A minibinder against a prophage protein

Target, a prophage protein: MNDDRMTVVPDFLGELDAGVFMNKIAAALNTVGLGVLNNGNKGKVVLTFDFERMGNSVEEKRVKIKHKLQYSTPTPRGKASEEDTTETPMWVNKGGKLTILQEDQGQLFSIKGTTDGKLKAAQ

Starting binder: MRRRTAEEERADLFFGLLRQFYEAERRQAARHPGDPEAERQRRARFRFNYRLAKRMYDQMEQADRQ

Predicted complex (target, then binder):
Amino acid sequence: MNDDRMTVVPDFLGELDAGVFMNKIAAALNTVGLGVLNNGNKGKVVLTFDFERMGNSVEEKRVKIKHKLQYSTPTPRGKASEEDTTETPMWVNKGGKLTILQEDQGQLFSIKGTTDGKLKAAQ
Amino acid sequence: MRRRTAEEERADLFFGLLRQFYEAERRQAARHPGDPEAERQRRARFRFNYRLAKRMYDQMEQADRQ
């Protein structure tokens, strides 16, 4: 049962950098997993999300999210480490839900209800 | 032949990732034409993306040789 005030983590990750971030995470996980298996030693993948308000007013309702991917993987000759950072603005909706498009803008499309309440119509 | 070799599978994954990364960079370039900072960031991302995909490919090749 989904709570419509909660961030949907697969959607959140999939919207970062237009889906590129999720693909980078997958490639990094494969690289580190195989590197550790192939070579021994430890590896690491780190995701960092830094949040900043986009305006000077709480009425702005958007945040800028800097999302960093860092990885370190063993290789036959030692190790390789890299990091990459991109930014994605997102809306902070009712209850803190993060989305790429604002929900509940009132008169957006939702005459019959209810992407955010599921089965309830708003009049 | 009828089925792909391990080498062909690795190559397909590698070039498939690069295509996805390249297409995303093209879309971002269209949204920020002529911005030097955006171009610097896109070049840095391309270098990162290529190295990541290549490392994944190399690790897969090592595993496949066992």

All structures and binding effects here are computed predictions, and experiments might show something different.

1. Gln20Ser, in the binder's first helix, is predicted to leave binding about the same. Glutamine forms a hydrogen bond with target Asn23, and the shorter serine keeps it, which suggests that either polar side chain can serve here. On the second helix, binder Phe48 and Asn49 gain contact with target Lys24, and binder Arg55 with target Thr31, to no evident benefit. The starting binder remains the parent, the design on which the next edits are made.

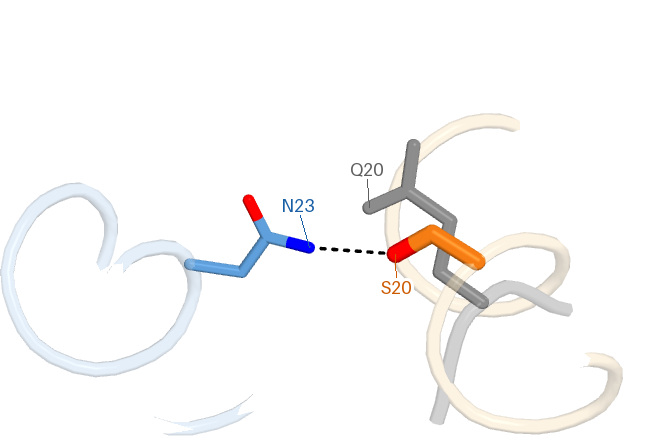
Gln20Ser beside target Asn23, with the old side chain in gray, the new one in orange and the target in blue. Dashes in these pictures mark polar contacts in a single prediction; the description keeps to bonds found in a majority of the models.

2. Phe21Trp, Gln28Arg and Arg45Ser together are predicted to boost binding. In the first helix, Phe21 lies against target Val20 and Lys24, whereas the larger tryptophan covers target Lys24 and Ala27 and hydrogen bonds to Asn23, which binder Gln20 releases. Arg28 replaces a glutamine that has no lasting contact, forming a salt bridge with target Asp17 and resting on Thr86. In the second helix, Ser45 hydrogen bonds to target Asp84, which the arginine only grazes. Binder Glu25 also pairs with target Lys24, and binder Gln41 bonds to the backbone of target Thr85. The added polar pairing plausibly explains the gain, though no single edit can be credited. This design becomes the parent.

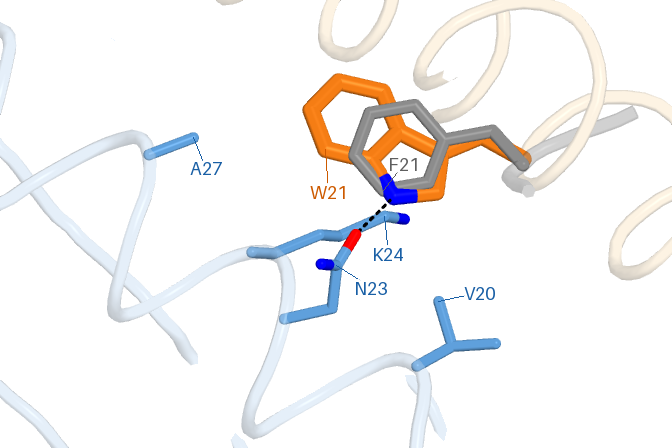
Phe21Trp with target Val20, Asn23, Lys24 and Ala27.

3. With Glu23Ala and Met56Leu, the prediction is a boost in binding. Binder position 23 has no stable contact with the target in either form. In the second helix, Leu56 sits against Ala27 and Asn30 of the target helix, just as methionine does. Next door, binder Arg55 leaves target Tyr71 for Thr31, Thr73 and Thr75. Leucine is less flexible than methionine and may fill the same space at a lower cost in ordering, while alanine may steady the first helix, but the contacts do not show which edit matters. Both are carried forward.

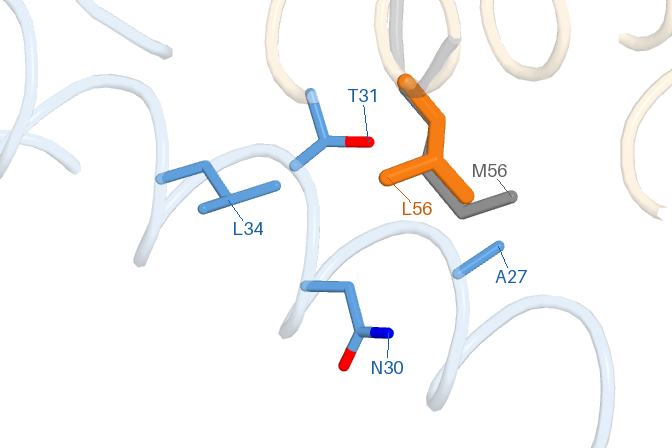
Met56Leu among target Ala27, Asn30, Thr31 and Leu34.

4. Met60Gln and Ala63Ser, near the end of the second helix, are predicted to diminish binding. Gln60 still touches target Leu34, and Ser63, like the alanine, only skims target Leu34 and Asn38. The unchanged contacts do not explain the loss, although polar groups may be poorer neighbors for a hydrophobic leucine. The parent is kept.

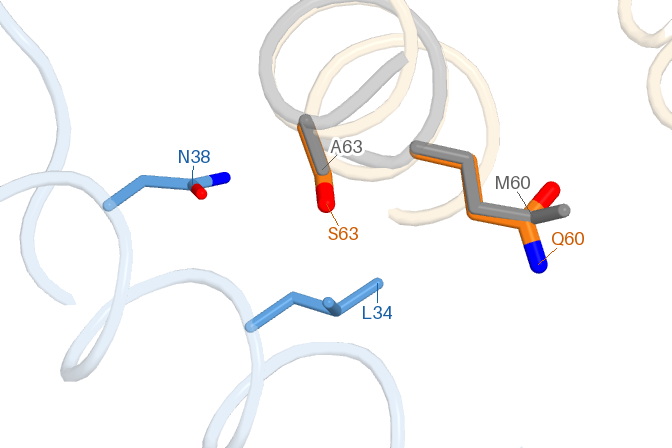
Met60Gln and Ala63Ser near target Leu34 and Asn38.

5. Gln41Asp diminishes predicted binding. From the second helix, glutamine reaches the backbone of target Thr85, in a strand, and hydrogen bonds to it. Aspartate finds no lasting partner. It is probably too short for that bond, and its negative charge may be unwelcome near target Asp84. Binder Arg55 acquires a salt bridge with target Glu82, but this does not make up the difference, and the edit is dropped.

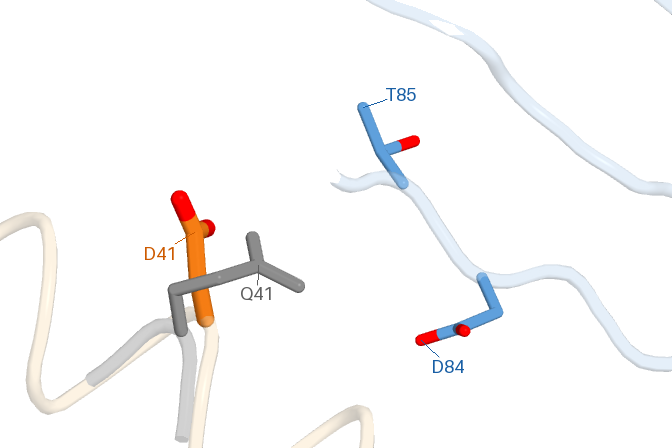
Gln41Asp beside target Asp84 and Thr85.

6. The combination of Arg55Glu, Gln59Phe and Gln62Arg, all in the second helix, is expected to diminish binding. Glu55 retains contact with target Thr31 but gives up Thr73 and Thr75. Phe59 lies on target Thr31, Leu34 and Gly35, without the hydrogen bonds that glutamine makes to target Asn38 and the backbone of Pro74. Arg62 loses the hydrogen bond to target Asn39 and hardly meets the surface. Dismantling this polar network is a likely cause, though the three effects cannot be separated. The parent stands.

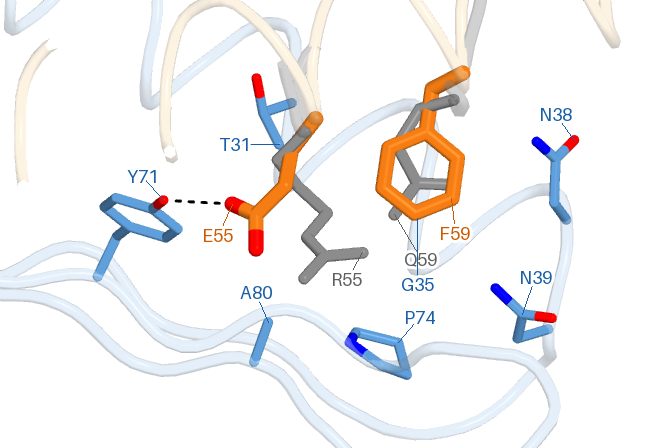
Gln59Phe and Arg55Glu with target residues including Thr31, Gly35, Asn38, Tyr71 and Pro74.

7. Phe48Met paired with Leu56Lys is predicted to diminish binding sharply. In the parent, the Phe48 ring spreads over the target's strands, touching Leu69, Tyr71, Glu82, Glu83 and Asp84, while Leu56 rests on target Ala27 and Asn30. The new design cannot be placed reliably on the target, so its contacts are unknown. Removing a broad aromatic face could be responsible, as could putting a charge where a hydrophobic side chain sat. Neither edit is retained.

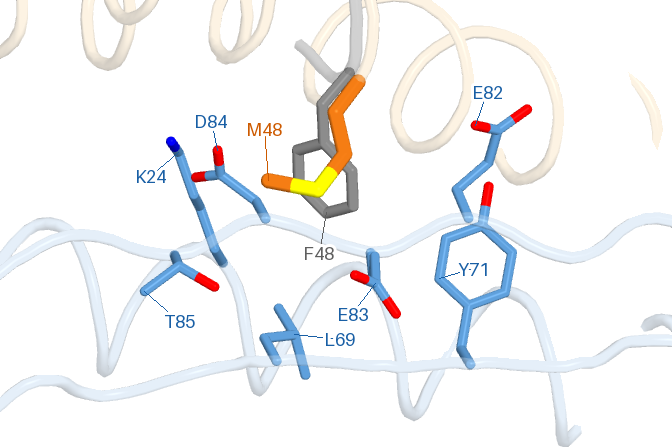
Phe48Met, superimposed on the parent's pose, with target residues including Leu69, Tyr71, Glu82 and Asp84.

8. For Gln41Ser, Leu52Phe and Gln59Met together, computed binding is greatly diminished. Ser41 no longer reaches target Thr85. Met59 keeps a backbone hydrogen bond to target Asn38 but lacks the amide that bonds to Asn38 and Pro74. Phe52 touches more of the target than leucine does, adding Lys24, Ala28 and Leu69 to Ala27 and Tyr71. At the same time, binder Phe48 loses target Leu69 and Tyr71, and binder Ser45 loses its bond to target Asp84. The new ring may be crowding out its neighbor, although the lost hydrogen bonds could matter as much. The parent is unchanged.

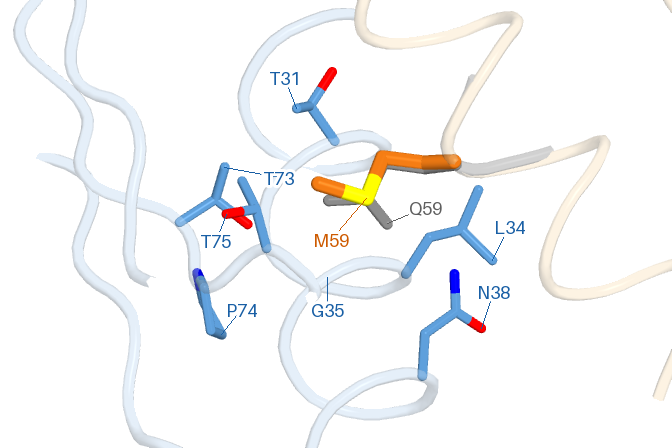
Gln59Met with target residues including Leu34, Gly35, Asn38, Pro74 and Thr75.

9. Leu56Ala is predicted to diminish binding severely. The edit cuts the side chain lying on target Ala27 and Asn30 back to a methyl group, and no trustworthy arrangement of the complex emerges. Since alanine suits a helix well, the loss of hydrophobic bulk at the interface is a likelier explanation than damage to the helix. Leucine stays.

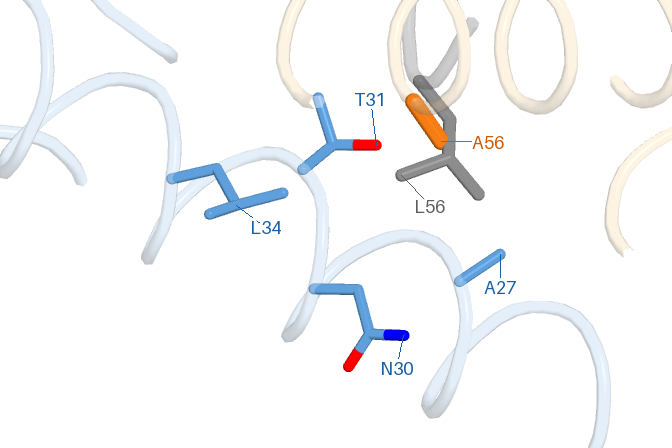
Leu56Ala with target Ala27, Asn30, Thr31 and Leu34.

10. Leu56Ser strongly diminishes modelled binding. Serine leaves target Ala27 and Asn30 and merely brushes Thr31. Its neighbors adjust, with binder Leu52 meeting target Ala28 and binder Arg55 hydrogen bonding to target Tyr71, but these gains do not compensate. Like alanine, serine appears too small to cover this part of the target helix, and the parent is kept.

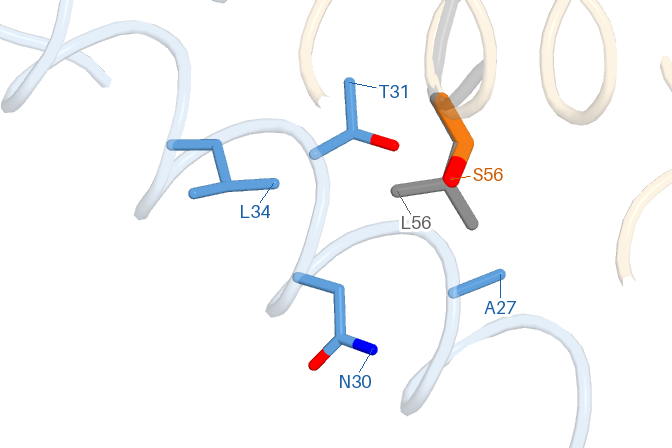
Leu56Ser and the surrounding target Ala27, Asn30, Thr31 and Leu34.

11. With Leu52Ile, binding is predicted to diminish steeply. Isoleucine keeps leucine's contacts with target Ala27 and Tyr71 and adds Ala28. Elsewhere, binder Leu56 comes away from target Ala27, and binder Trp21 loses its hydrogen bond to target Asn23. The two side chains are equal in size and similar in hydrophobicity, so shape is the probable issue: isoleucine branches next to the backbone and may change how the helix seats. The edit is discarded.

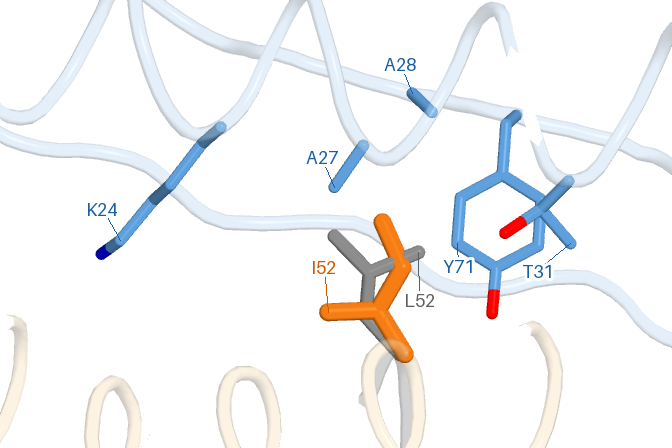
Leu52Ile among target Lys24, Ala27, Ala28, Thr31 and Tyr71.

12. Leu56His is expected to diminish binding greatly. Histidine touches target Asn30 and adds a hydrogen bond to it, but no longer covers target Ala27. Binder Arg55 also moves from target Thr73 and Thr75 to Ala80 and Glu82. Taken with alanine and serine, this suggests that position 56 needs a side chain that is both sizeable and nonpolar, and that a hydrogen bond is a poor substitute. The parent keeps its leucine.

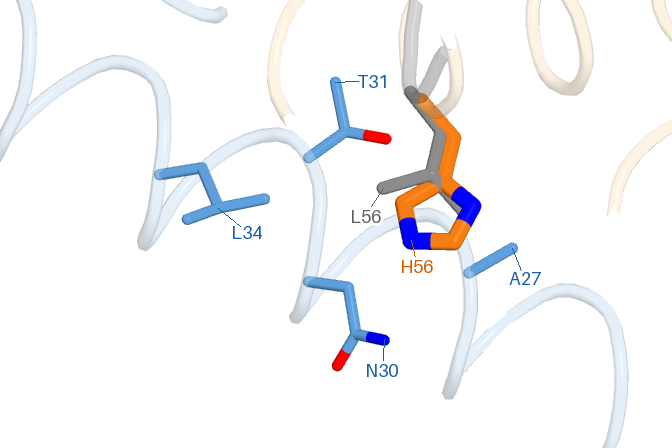
Leu56His beside target Ala27, Asn30, Thr31 and Leu34.

13. Arg55Asp is predicted to boost binding. The parent's arginine stretches across target Thr31, Thr73 and Thr75, whereas the short aspartate sits against target Tyr71 and hydrogen bonds to it. A carboxylate is a good acceptor for a tyrosine hydroxyl. The hydrophobic neighbors also engage more fully, binder Leu52 adding target Lys24 and Ala28, and binder Leu56 adding target Thr31. The longer glutamate of design 6, tried alongside other edits, does not make the Tyr71 bond, so length may matter as well as charge. This design is the new parent.

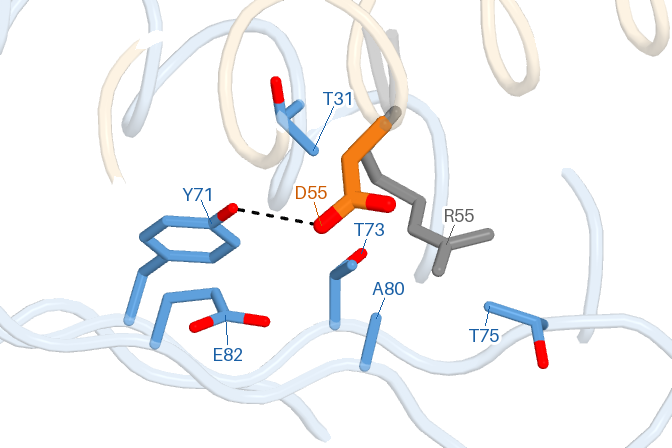
Arg55Asp with target Thr31, Tyr71, Thr73, Thr75, Ala80 and Glu82.

14. Gln20Leu, Arg31Glu and Ala63Gln jointly diminish predicted binding by a wide margin. In the parent, Gln20 lightly touches target Asn23, Ala63 lightly touches target Leu34 and Asn38, and Arg31 has no consistent partner. None of the replacements holds a contact, and the binder adopts a different pose. Such marginal contacts do not account for so large a change. All three edits are set aside.

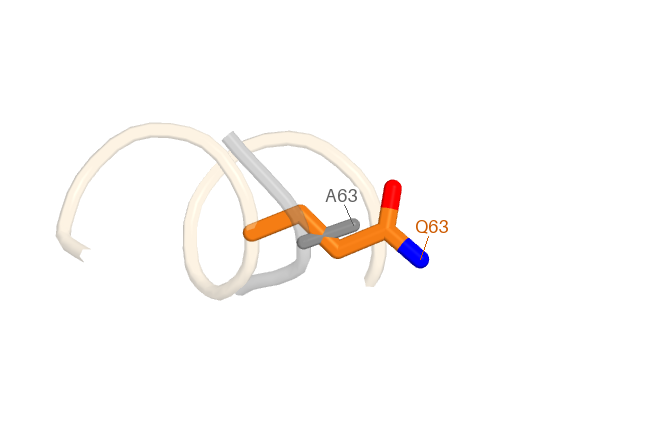
Ala63Gln, with the parent overlaid on the new pose and no target residue near enough to draw.

15. Asn49Asp, in the second helix, brings a predicted boost in binding. Asparagine's hydrogen bond to target Lys24 becomes a salt bridge, adding charge attraction with almost no change in shape, which is the likely source of the gain. Binder Arg28 picks up contact with target Thr86, and binder Gln41 bonds to target Asp84. There are apparent costs, as binder Leu56 leaves target Thr31 and binder Glu25 comes close to the similarly charged target Asp84. The edit is carried forward.

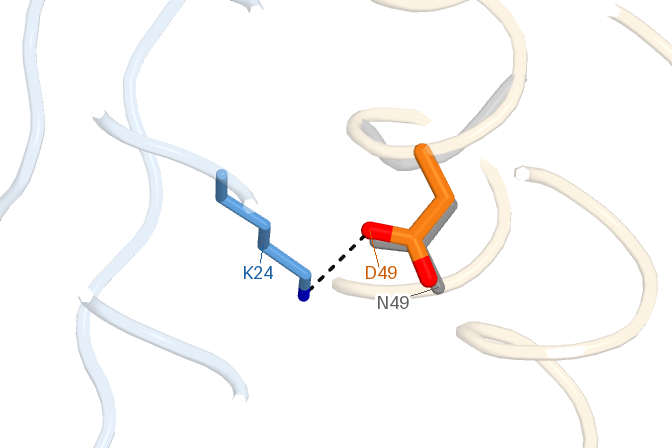
Asn49Asp beside target Lys24.

16. When Phe48Val, Gln62Ala and Ala63Gly are combined, binding is predicted to diminish drastically. Valine holds none of the ring's contacts on the target's strands, and Ala62 loses glutamine's hydrogen bonds to target Asn39 and the Asn38 backbone, along with its contact with Pro74. Gly63 has no lasting contact and may loosen the helix end. The binder shifts, and its Arg28 and Gln41 part from target Thr86 and Asp84, respectively. As in design 7, the result fits an important role for Phe48 without isolating it. The parent is retained.

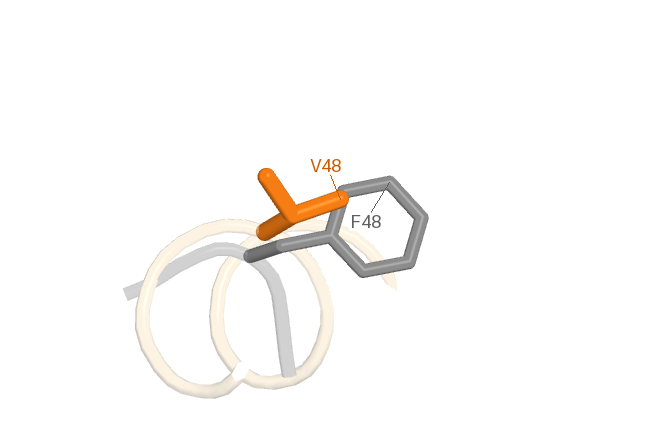
Phe48Val, with the parent superimposed on the new pose and no target residue within drawing range.

17. Arg28Glu is computed to diminish binding. Arginine forms a salt bridge with Asp17, in a target loop, and lies against target Thr86. Glutamate gives up both and places a negative charge near Asp17, presumably turning attraction into repulsion. The salt bridge from binder Arg47 to target Glu82 and the backbone hydrogen bond from binder Leu52 to target Tyr71 also disappear. Arginine stays.

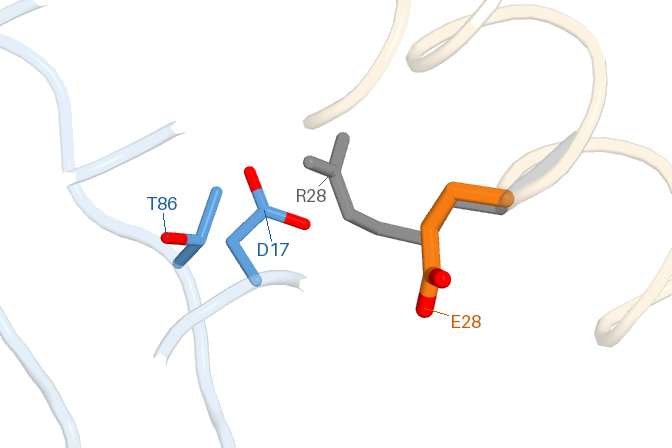
Arg28Glu with target Asp17 and Thr86.

18. Leu52Asn is predicted to diminish binding sharply. Leucine spans the target's helix, at Lys24, Ala27 and Ala28, and its strand, at Tyr71. Asparagine maintains none of these contacts, and the binder takes up another pose. Although similar in size, an amide is probably too costly to strip of water in this largely nonpolar site. The edit is not kept.

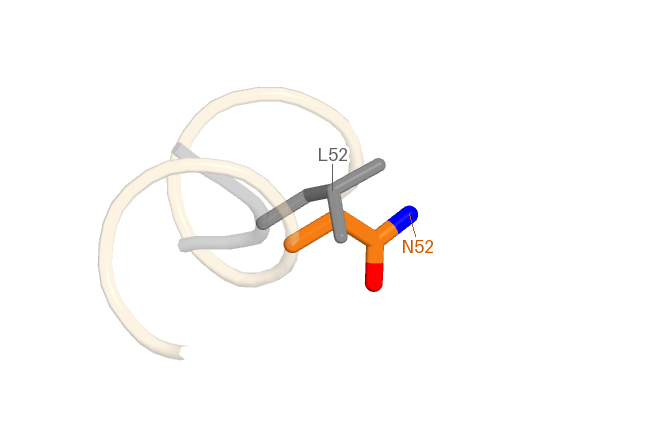
Leu52Asn, with the parent laid over the new pose and no target residue close enough to show.

The best design overall is design 15, which carries Phe21Trp, Glu23Ala, Gln28Arg, Arg45Ser, Asn49Asp, Arg55Asp and Met56Leu. Together these edits are predicted to boost binding greatly over the start, and the interface is modelled with confidence.

Final binder: MRRRTAEEERADLFFGLLRQWYAAERRRAARHPGDPEAERQRRASFRFDYRLAKDLYDQMEQADRQ

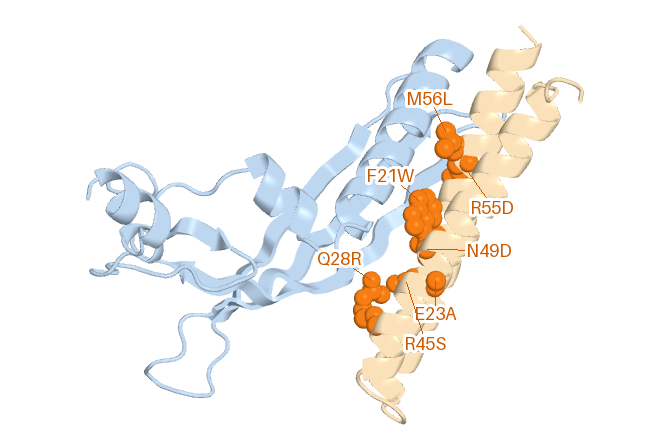
The whole final complex, with the target in pale blue, the binder in pale orange and the side chains that differ from the start as orange spheres.

The predictions favor a binder whose second helix lays a closely fitted hydrophobic ridge against the target's helix and strands. The clearest preferences are for leucine at position 52, between target Ala27 and Tyr71, and a sizeable nonpolar side chain at 56, with leucine in the best design. Phenylalanine at 48 on the strands, methionine at 60 on target Leu34 and tryptophan at 21 on target Lys24 and Ala27 also appear favored, though these positions change only in combination with others.

Around this ridge, the predictions favor polar side chains of matching charge and reach: arginine at 28 for target Asp17, aspartate at 49 for target Lys24, aspartate at 55 for target Tyr71 and glutamine at 41 for the backbone of target Thr85. The best design also pairs binder Ser45 with target Asp84, binder Glu25 with target Lys24, and binder Arg47 and Arg51 with target Glu82, while binder Gln59 and Gln62 supply hydrogen bonds around target Asn38. The predictions disfavor small or polar residues at 56, isoleucine or asparagine at 52, acidic residues at 28 or 41, and combinations of edits that remove the ring at 48 or the amides at 59 and 62.